# Shaping a minibinder against a DUF4258 protein

The binder covers a largely hydrophobic surface on a DUF4258 domain-containing protein from Micrococcales, where a helix, several strands, a proline-rich loop and the N-terminus meet.

Target sequence: MPIEWTTSAGKHKVPREDVLYAIANATGSEELQGHPGETTTVYVGHPHGQTDRYIEVIVAVRPPATLTIFHAMPLTDLYRHLI

Starting binder, 67 residues: QEEEEETFESYASLLLSTTDEAEAAAIYQIFRFIAIQRGQEALFERLISDPEIRRRLREFYERFGLR

The two are predicted to dock like this:
């Protein structure tokens, strides 16, 4: 599996296909502070077409090519600027 | 730098090995955003210019509407 999903990524019950759609069609992204050697980024986007809802998704990338999604939930005020 | 080029080569290999189209589209966008954030768009473009990667990405773009 090229993308790893943590238990916390499923906590708010956002379907995985909605998470992937939001990343692929993200309206904004922002690098967050994370562990040295990782790039941690939040993405904001729609969970599918024909909706005005947004979700936020946080992904850690550890070289050479480990991708982990550990956060996905309805958009909060913290990341509303990424719309 | 050679370390960053090797990292993006690993990302390209991941894209080539990914069979699920929705995963591939998300992975492509993740690496693209990282490249933009790091000022490495030229390196990213060079690595995704591989004929096999370009062919796979055209299929994804046609199916998922990605640019």
């Amino acid at each position: 599996m090229p993308i790893e999903w943590t238990t916390s990524a499923g906590k708010h019950k956002v379907p995985r296909e909605d998470v992937l759609y939001a990343i692929a069609n993200a309206t904004g992204s922002e690098e967050l502070q994370g562990h040295p050697g990782e790039t941690t980024t939040v993405y904001v986007g729609h969970p599918h077409g024909q909706t005005d809802r947004y979700i936020e998704v946080i992904v850690a990338v550890r070289p050479p090519a480990t991708l982990t999604i550990f956060h996905a939930m309805p958009l909060t005020d913290l990341y509303r600027h990424l719309i | 730098q050679e370390e960053e080029e090797e990292t993006f080569e690993s990302y390209a290999s991941l894209l080539l090995s990914t069979t699920d189209e929705a995963e591939a589209a998300a992975i492509y966008q993740i690496f693209r955003f990282i490249a933009i954030q790091r000022g490495q768009e030229a390196l990213f473009e060079r690595l995704i210019s591989d004929p096999e990667i370009r062919r796979r990405l055209r299929e994804f773009y046609e199916r998922f509407g990605l640019r």

The binder's first helix lies against target P2, V61, P63 and P64. Its second runs from target L20 and I23 across Y43 to E31. All structures here, and all gains, losses and ties, are computed rather than measured. Each step mutates the best design so far, called the parent.

## Step 1

Problem: Binder F33 rests on target S29 and Y43, while binder R38 forms a salt bridge with target E31 and a hydrogen bond to T39. How do F33->L and R38->P alter recognition?

Solution: Predicted recognition worsens sharply, leaving no reliable pose, so the parent stays. Proline cannot form the salt bridge and probably distorts helix 2, though losing the aromatic ring may also matter.

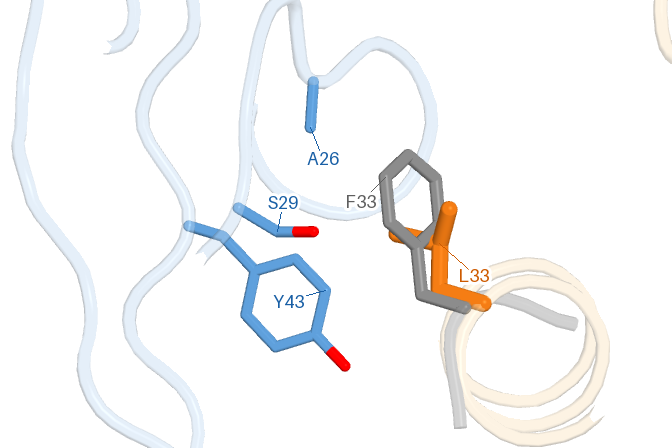
F33->L near target A26, S29 and Y43, with the old side chain gray, the new one orange and target residues blue. These views use one predicted model apiece and draw its polar contacts as dashes; the description keeps to bonds found in a majority of the models.

## Step 2

Problem: Binder Y11 touches target V61, and binder Q29 touches target I23 and A24. How does binding shift, if at all, with Y11->L and Q29->N?

Solution: Predicted binding shifts upward, and both mutations carry forward. The leucine makes no lasting contact, but the asparagine hydrogen-bonds to the backbone of target I23 and A24. Its shorter amide may suit the end of that helix. Binder S10 also gains a backbone bond to target P64, and neither mutation can take sole credit.

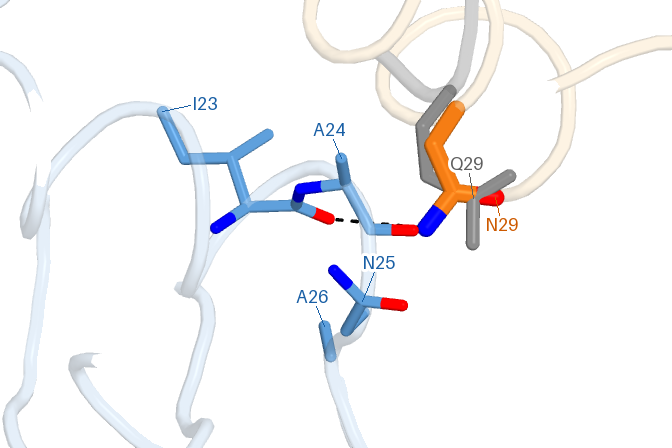
Q29->N beside target I23, A24, N25 and A26.

## Step 3

Problem: Binder L14 lies against target P2 and L67; binder R63, in helix 4, grazes target A24 and N25. Do L14->I and R63->G damage the interface?

Solution: No, predicted binding holds about level, and the parent is kept. Isoleucine retains leucine's contacts and adds target A65 and T66, while glycine loses touch. A similar hydrophobe seems acceptable at 14, and the arginine dispensable.

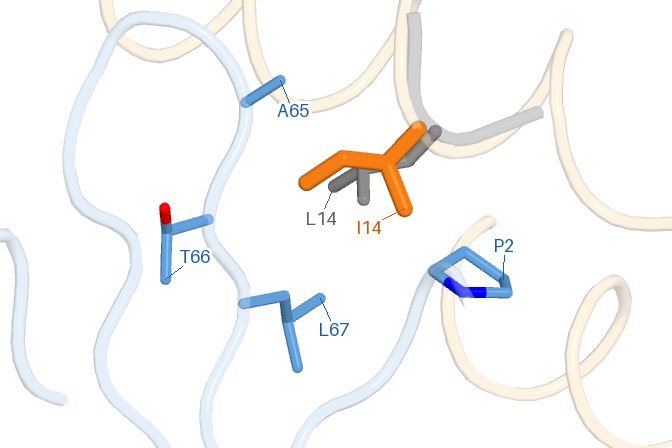
L14->I among target P2, A65, T66 and L67.

## Step 4

Problem: In helix 2, binder E23 meets target P2 and I3, and binder I34 meets target T39. Briefly: E23->I with I34->P, and binding?

Solution: The pair severely impairs modelled binding, and no dependable pose emerges. Proline probably disrupts the helix, but its effect cannot be separated from the loss of glutamate.

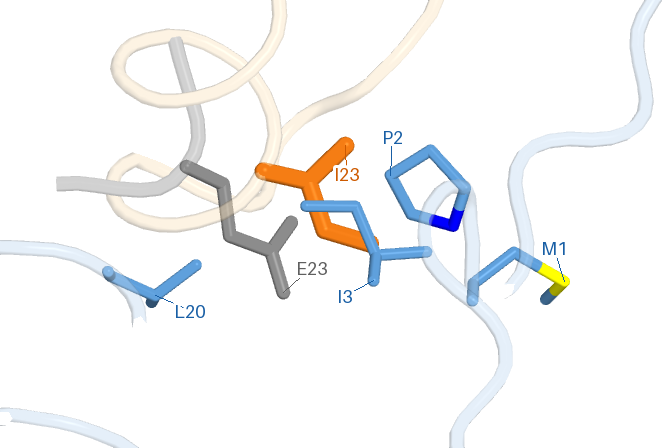
E23->I, overlaid on the parent's pose, near target M1, P2, I3 and L20.

## Step 5

Problem: Binder L14 contacts target P2 and L67, and binder F31 contacts target V61. How do L14->R and F31->G alter recognition?

Solution: Predicted recognition is far poorer, with no convincing placement. Arginine brings charge to a nonpolar patch, while glycine removes a ring and may loosen helix 2. Either could be responsible.

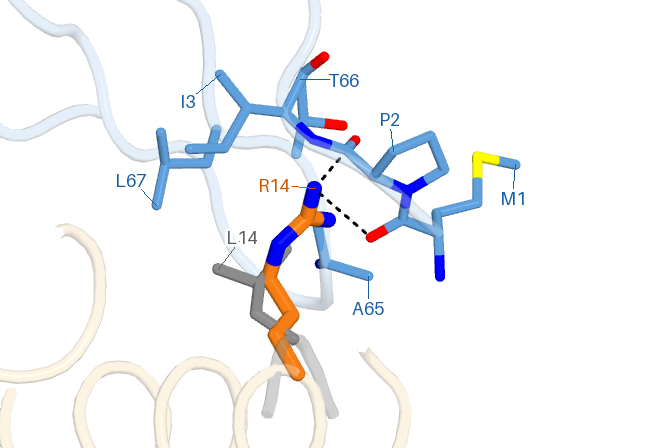
L14->R with target P2, I3, A65 and L67.

## Step 6

Problem: Binder S10 hydrogen-bonds to the backbone of target P64, and binder E23 touches target P2 and I3. How does binding shift, if at all, with S10->L and E23->I?

Solution: Computed binding shifts steeply downward, and the pose is uncertain. Leucine cannot make serine's bond and may crowd the loop. E23->I has now fared badly without an accompanying proline, which casts suspicion on it too.

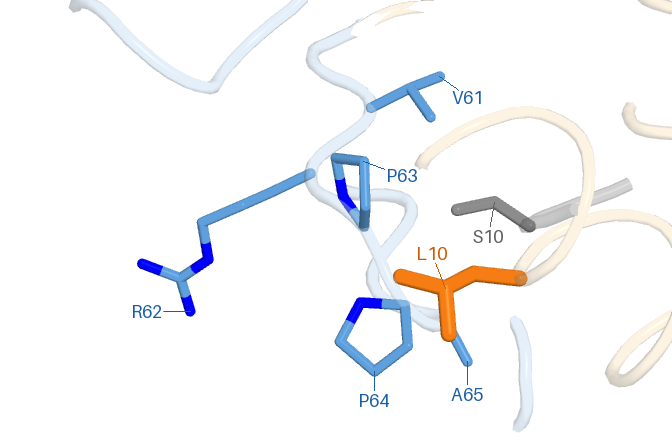
S10->L, overlaid on the parent's pose, beside target V61 through A65.

## Step 7

Problem: Binder E6 leans on target P63, and binder E23 on target P2 and I3. Do E6->K and E23->M damage the interface?

Solution: Yes, binding is predicted to suffer greatly. Lysine only brushes target P64, although methionine keeps the contacts with target P2 and I3. Binder Q37 also loses its backbone bond to target S29. The pair makes the binder less negative, so charge may matter alongside packing.

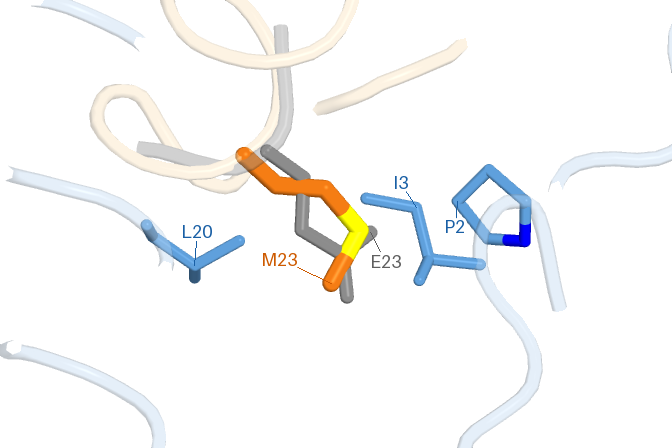
E23->M near target P2, I3 and L20.

## Step 8

Problem: Binder E23 touches target P2 and I3, while binder N29 bonds to the backbone of target I23 and A24. Briefly: E23->L with N29->A, and binding?

Solution: They strongly impair predicted binding. Leucine adds contact with target L20, and alanine still touches target I23 and A24 but forfeits the hydrogen bonds. Extra nonpolar contact apparently cannot replace the polar groups removed.

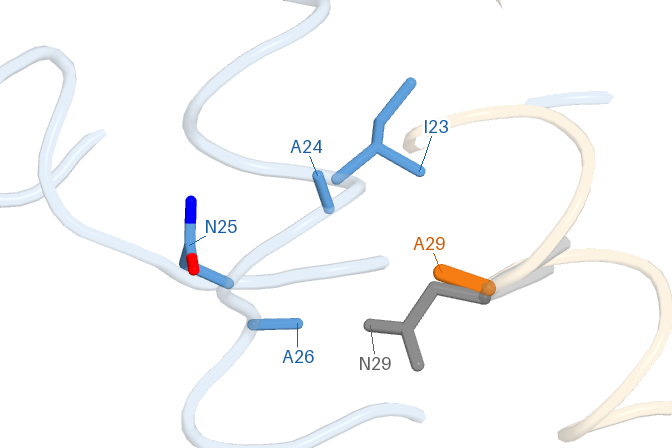
N29->A beside target I23, A24, N25 and A26.

## Step 9

Problem: Binder E23 sits against target P2 and I3, and binder F31 against target V61. How do E23->G and F31->I alter recognition?

Solution: Modelled recognition worsens. Glycine scarcely reaches target I3 and L20, and isoleucine has no stable target contact. Thinner packing and a more flexible helix are both plausible causes.

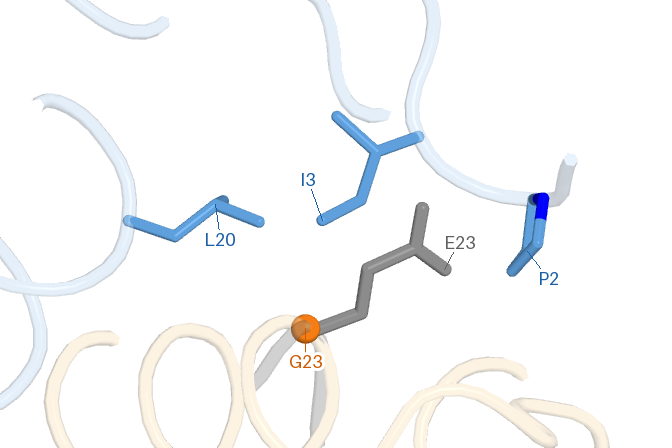
E23->G near target P2, I3 and L20.

## Step 10

Problem: In helix 1, binder F8 has no persistent target contact, and S10 bonds to the backbone of target P64. How does binding shift, if at all, with F8->L and S10->A?

Solution: It shifts upward in the prediction, and this variant becomes the parent. Leucine stays off the interface, and alanine rests on target P64 without the hydrogen bond. Binder T7 now bonds to target T39 and packs against T39 and V61. Alanine favors helices, and the pair may reseat helix 1, though their contributions are not separated.

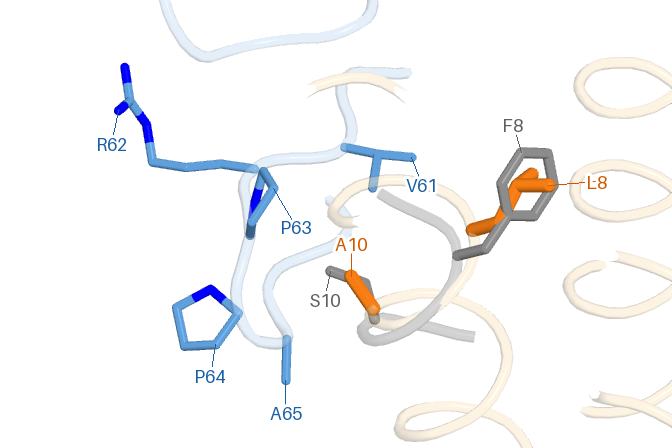
S10->A and F8->L with target V61 through A65.

## Step 11

Problem: Binder A22 touches target L20, and binder F33 spans target A26, G28, S29 and Y43. Do A22->L and F33->V damage the interface?

Solution: Yes, binding is expected to suffer. Leucine extends to target E17 and Y21, but valine keeps only target S29 and Y43, and binder T7 loses its hydrogen bond. A small, branched side chain probably covers this surface less well than a ring, although leucine could share the blame.

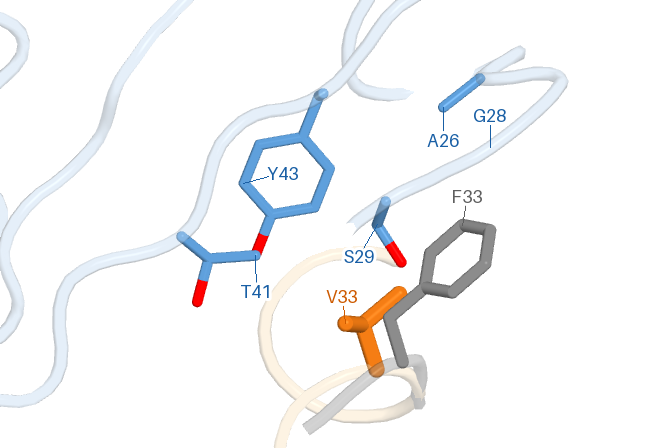
F33->V against target A26, G28, S29, T41 and Y43.

## Step 12

Problem: Binder E2, early in helix 1, has no regular target partner; binder F33 covers target A26, G28, S29 and Y43. Briefly: E2->R with F33->V, and binding?

Solution: The pair impairs computed binding. Arginine finds no partner either, while valine again gives up target A26 and G28. The same loss with a different companion points toward F33->V.

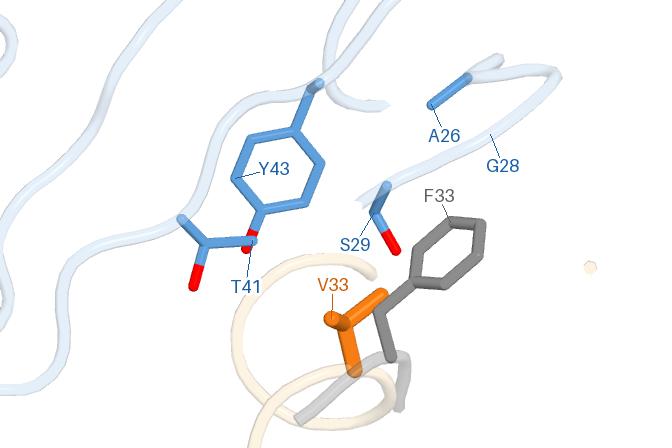
F33->V with target A26, G28, S29, T41 and Y43.

## Step 13

Problem: Binder I30 nestles among target I23, Y43 and L67, next to binder F33 on target A26, G28, S29 and Y43. How do I30->Y and F33->H alter recognition?

Solution: Predicted recognition worsens greatly despite new hydrogen bonds. Tyrosine bonds to the backbone of target T39 and V61, and histidine to target S29. However, tyrosine leaves target I23, histidine covers less surface, and binder T7 and L11 lose target V61. Bulk and buried polarity may cost more than the bonds return.

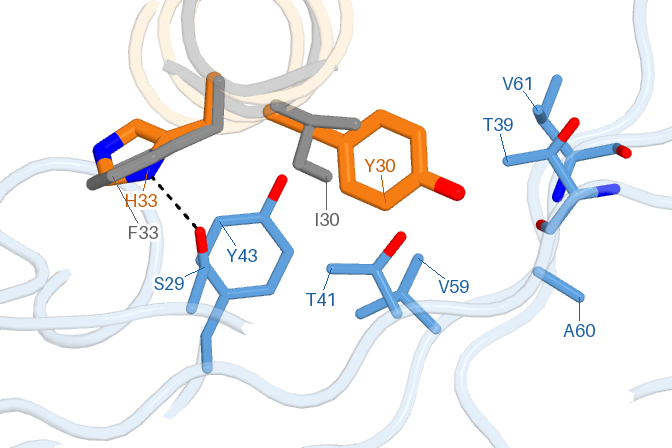
I30->Y and F33->H among target S29, T39, Y43, V59 and V61.

## Step 14

Problem: Binder Q1 makes no sustained target contact, and binder A22 touches target L20. How does binding shift, if at all, with Q1->S and A22->L?

Solution: Predicted binding hardly shifts, so the parent stays. Serine remains off the target, and leucine adds target E17 without evident benefit. This tolerance suggests that valine drove the decline in step 11.

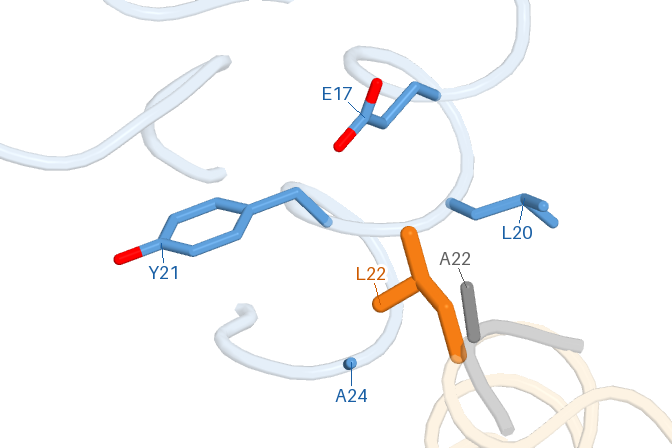
A22->L beside target E17, L20, Y21 and A24.

## Step 15

Problem: Binder E9, in helix 1, lacks a steady target partner, while binder F33 lies over target A26, G28, S29 and Y43. Do E9->R and F33->V damage the interface?

Solution: Yes, modelled binding suffers. Arginine makes no lasting contact, valine retains only target S29 and Y43, and binder T7 again loses target T39. The repetition strengthens the case for phenylalanine.

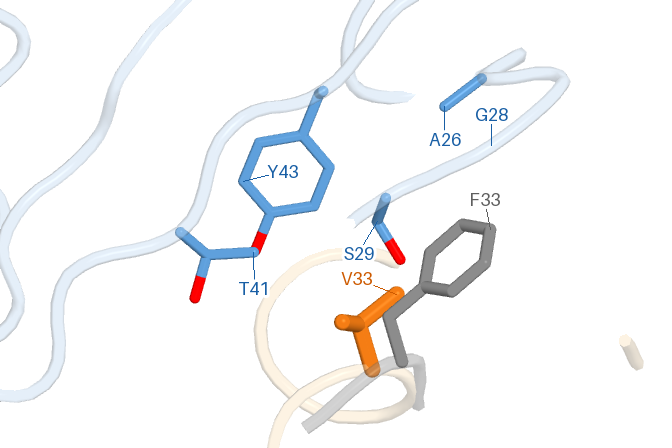
F33->V near target A26, G28, S29, T41 and Y43.

## Step 16

Problem: Binder E23 and I27, a helical turn apart, both touch target I3. Briefly: E23->L with I27->V, and binding?

Solution: They impair predicted binding severely. Leucine still meets target I3, but valine only skims target L67, and binder L14 loses target P2. Shortening residue 27 may leave a gap, and removing glutamate again accompanies a large drop.

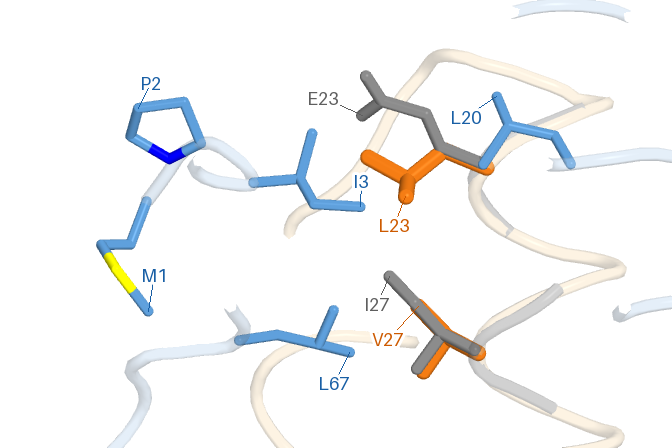
E23->L and I27->V with target M1, P2, I3, L20 and L67.

## Step 17

Problem: Binder A10 rests on target P64, and binder L14 on target P2, A65 and L67. How do A10->V and L14->F alter recognition?

Solution: Computed recognition worsens. Valine adds target V61 and P63, and phenylalanine adds target T66, so the contacts alone do not explain the decline. Crowding, or valine's weaker preference for helices, may contribute.

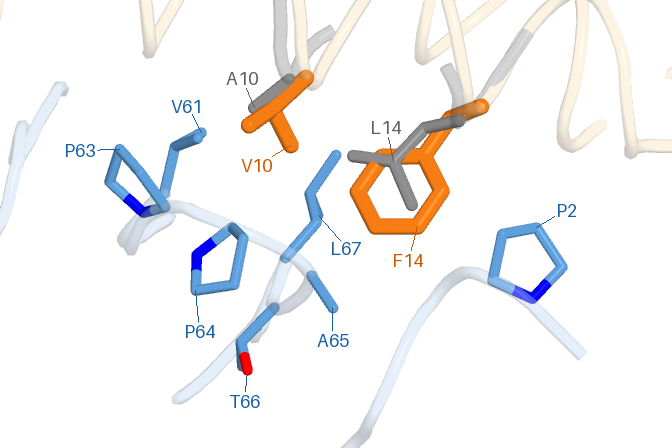
L14->F and A10->V against target P2, V61 and P63 through L67.

## Step 18

Problem: Binder A10 touches target P64, and binder E23 touches target I3. How does binding shift, if at all, with A10->N and E23->L?

Solution: Predicted binding shifts far downward, with no trustworthy pose. Asparagine may fit poorly against the proline loop, while leucine repeats the suspect exchange of charge for hydrophobic bulk.

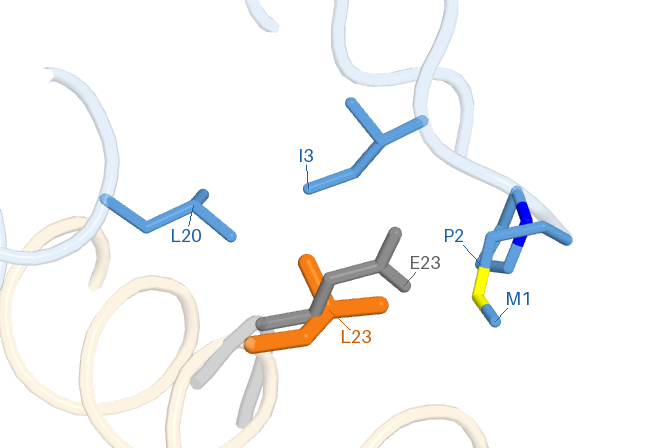
E23->L near target M1, P2, I3 and L20.

## What the target wants

The best design comes from step 10 and carries F8->L, S10->A, Y11->L and Q29->N. It is predicted to bind far better than the start, with a confidently modelled interface.

Final sequence: QEEEEETLEALASLLLSTTDEAEAAAIYNIFRFIAIQRGQEALFERLISDPEIRRRLREFYERFGLR

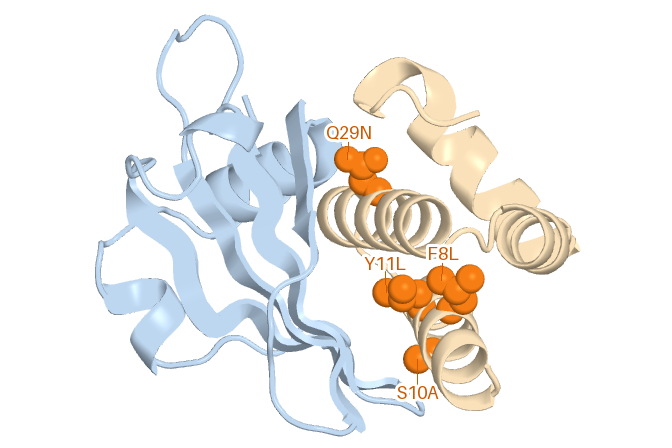
The final complex, with the target pale blue, the binder pale orange and side chains that differ from the start as orange spheres.

On binder helix 2, the predictions favor an aliphatic I30 against target I23, Y43 and L67, and an aromatic F33 spread over target A26, G28, S29 and Y43. Polar binder residues flank this core: N29 bonds to the backbone of target I23 and A24, Q37 to target S29, and R38 to target E31 and T39. Binder E23 and I27 cover target I3. Every variant lacking that glutamate fares worse, although each carries a second mutation and the contacts do not explain the preference.

On binder helix 1, the predictions favor a small residue at 10 against target P64, leucine or isoleucine at 14, and T7 within bonding reach of target T39.

They disfavor proline or glycine in helix 2, hydrophobic replacements at 23, a large polar ring at 30, smaller residues at 33, and extra bulk or charge at 10 and 14. These are inferences from paired mutations, and added contacts alone do not guarantee better predicted binding.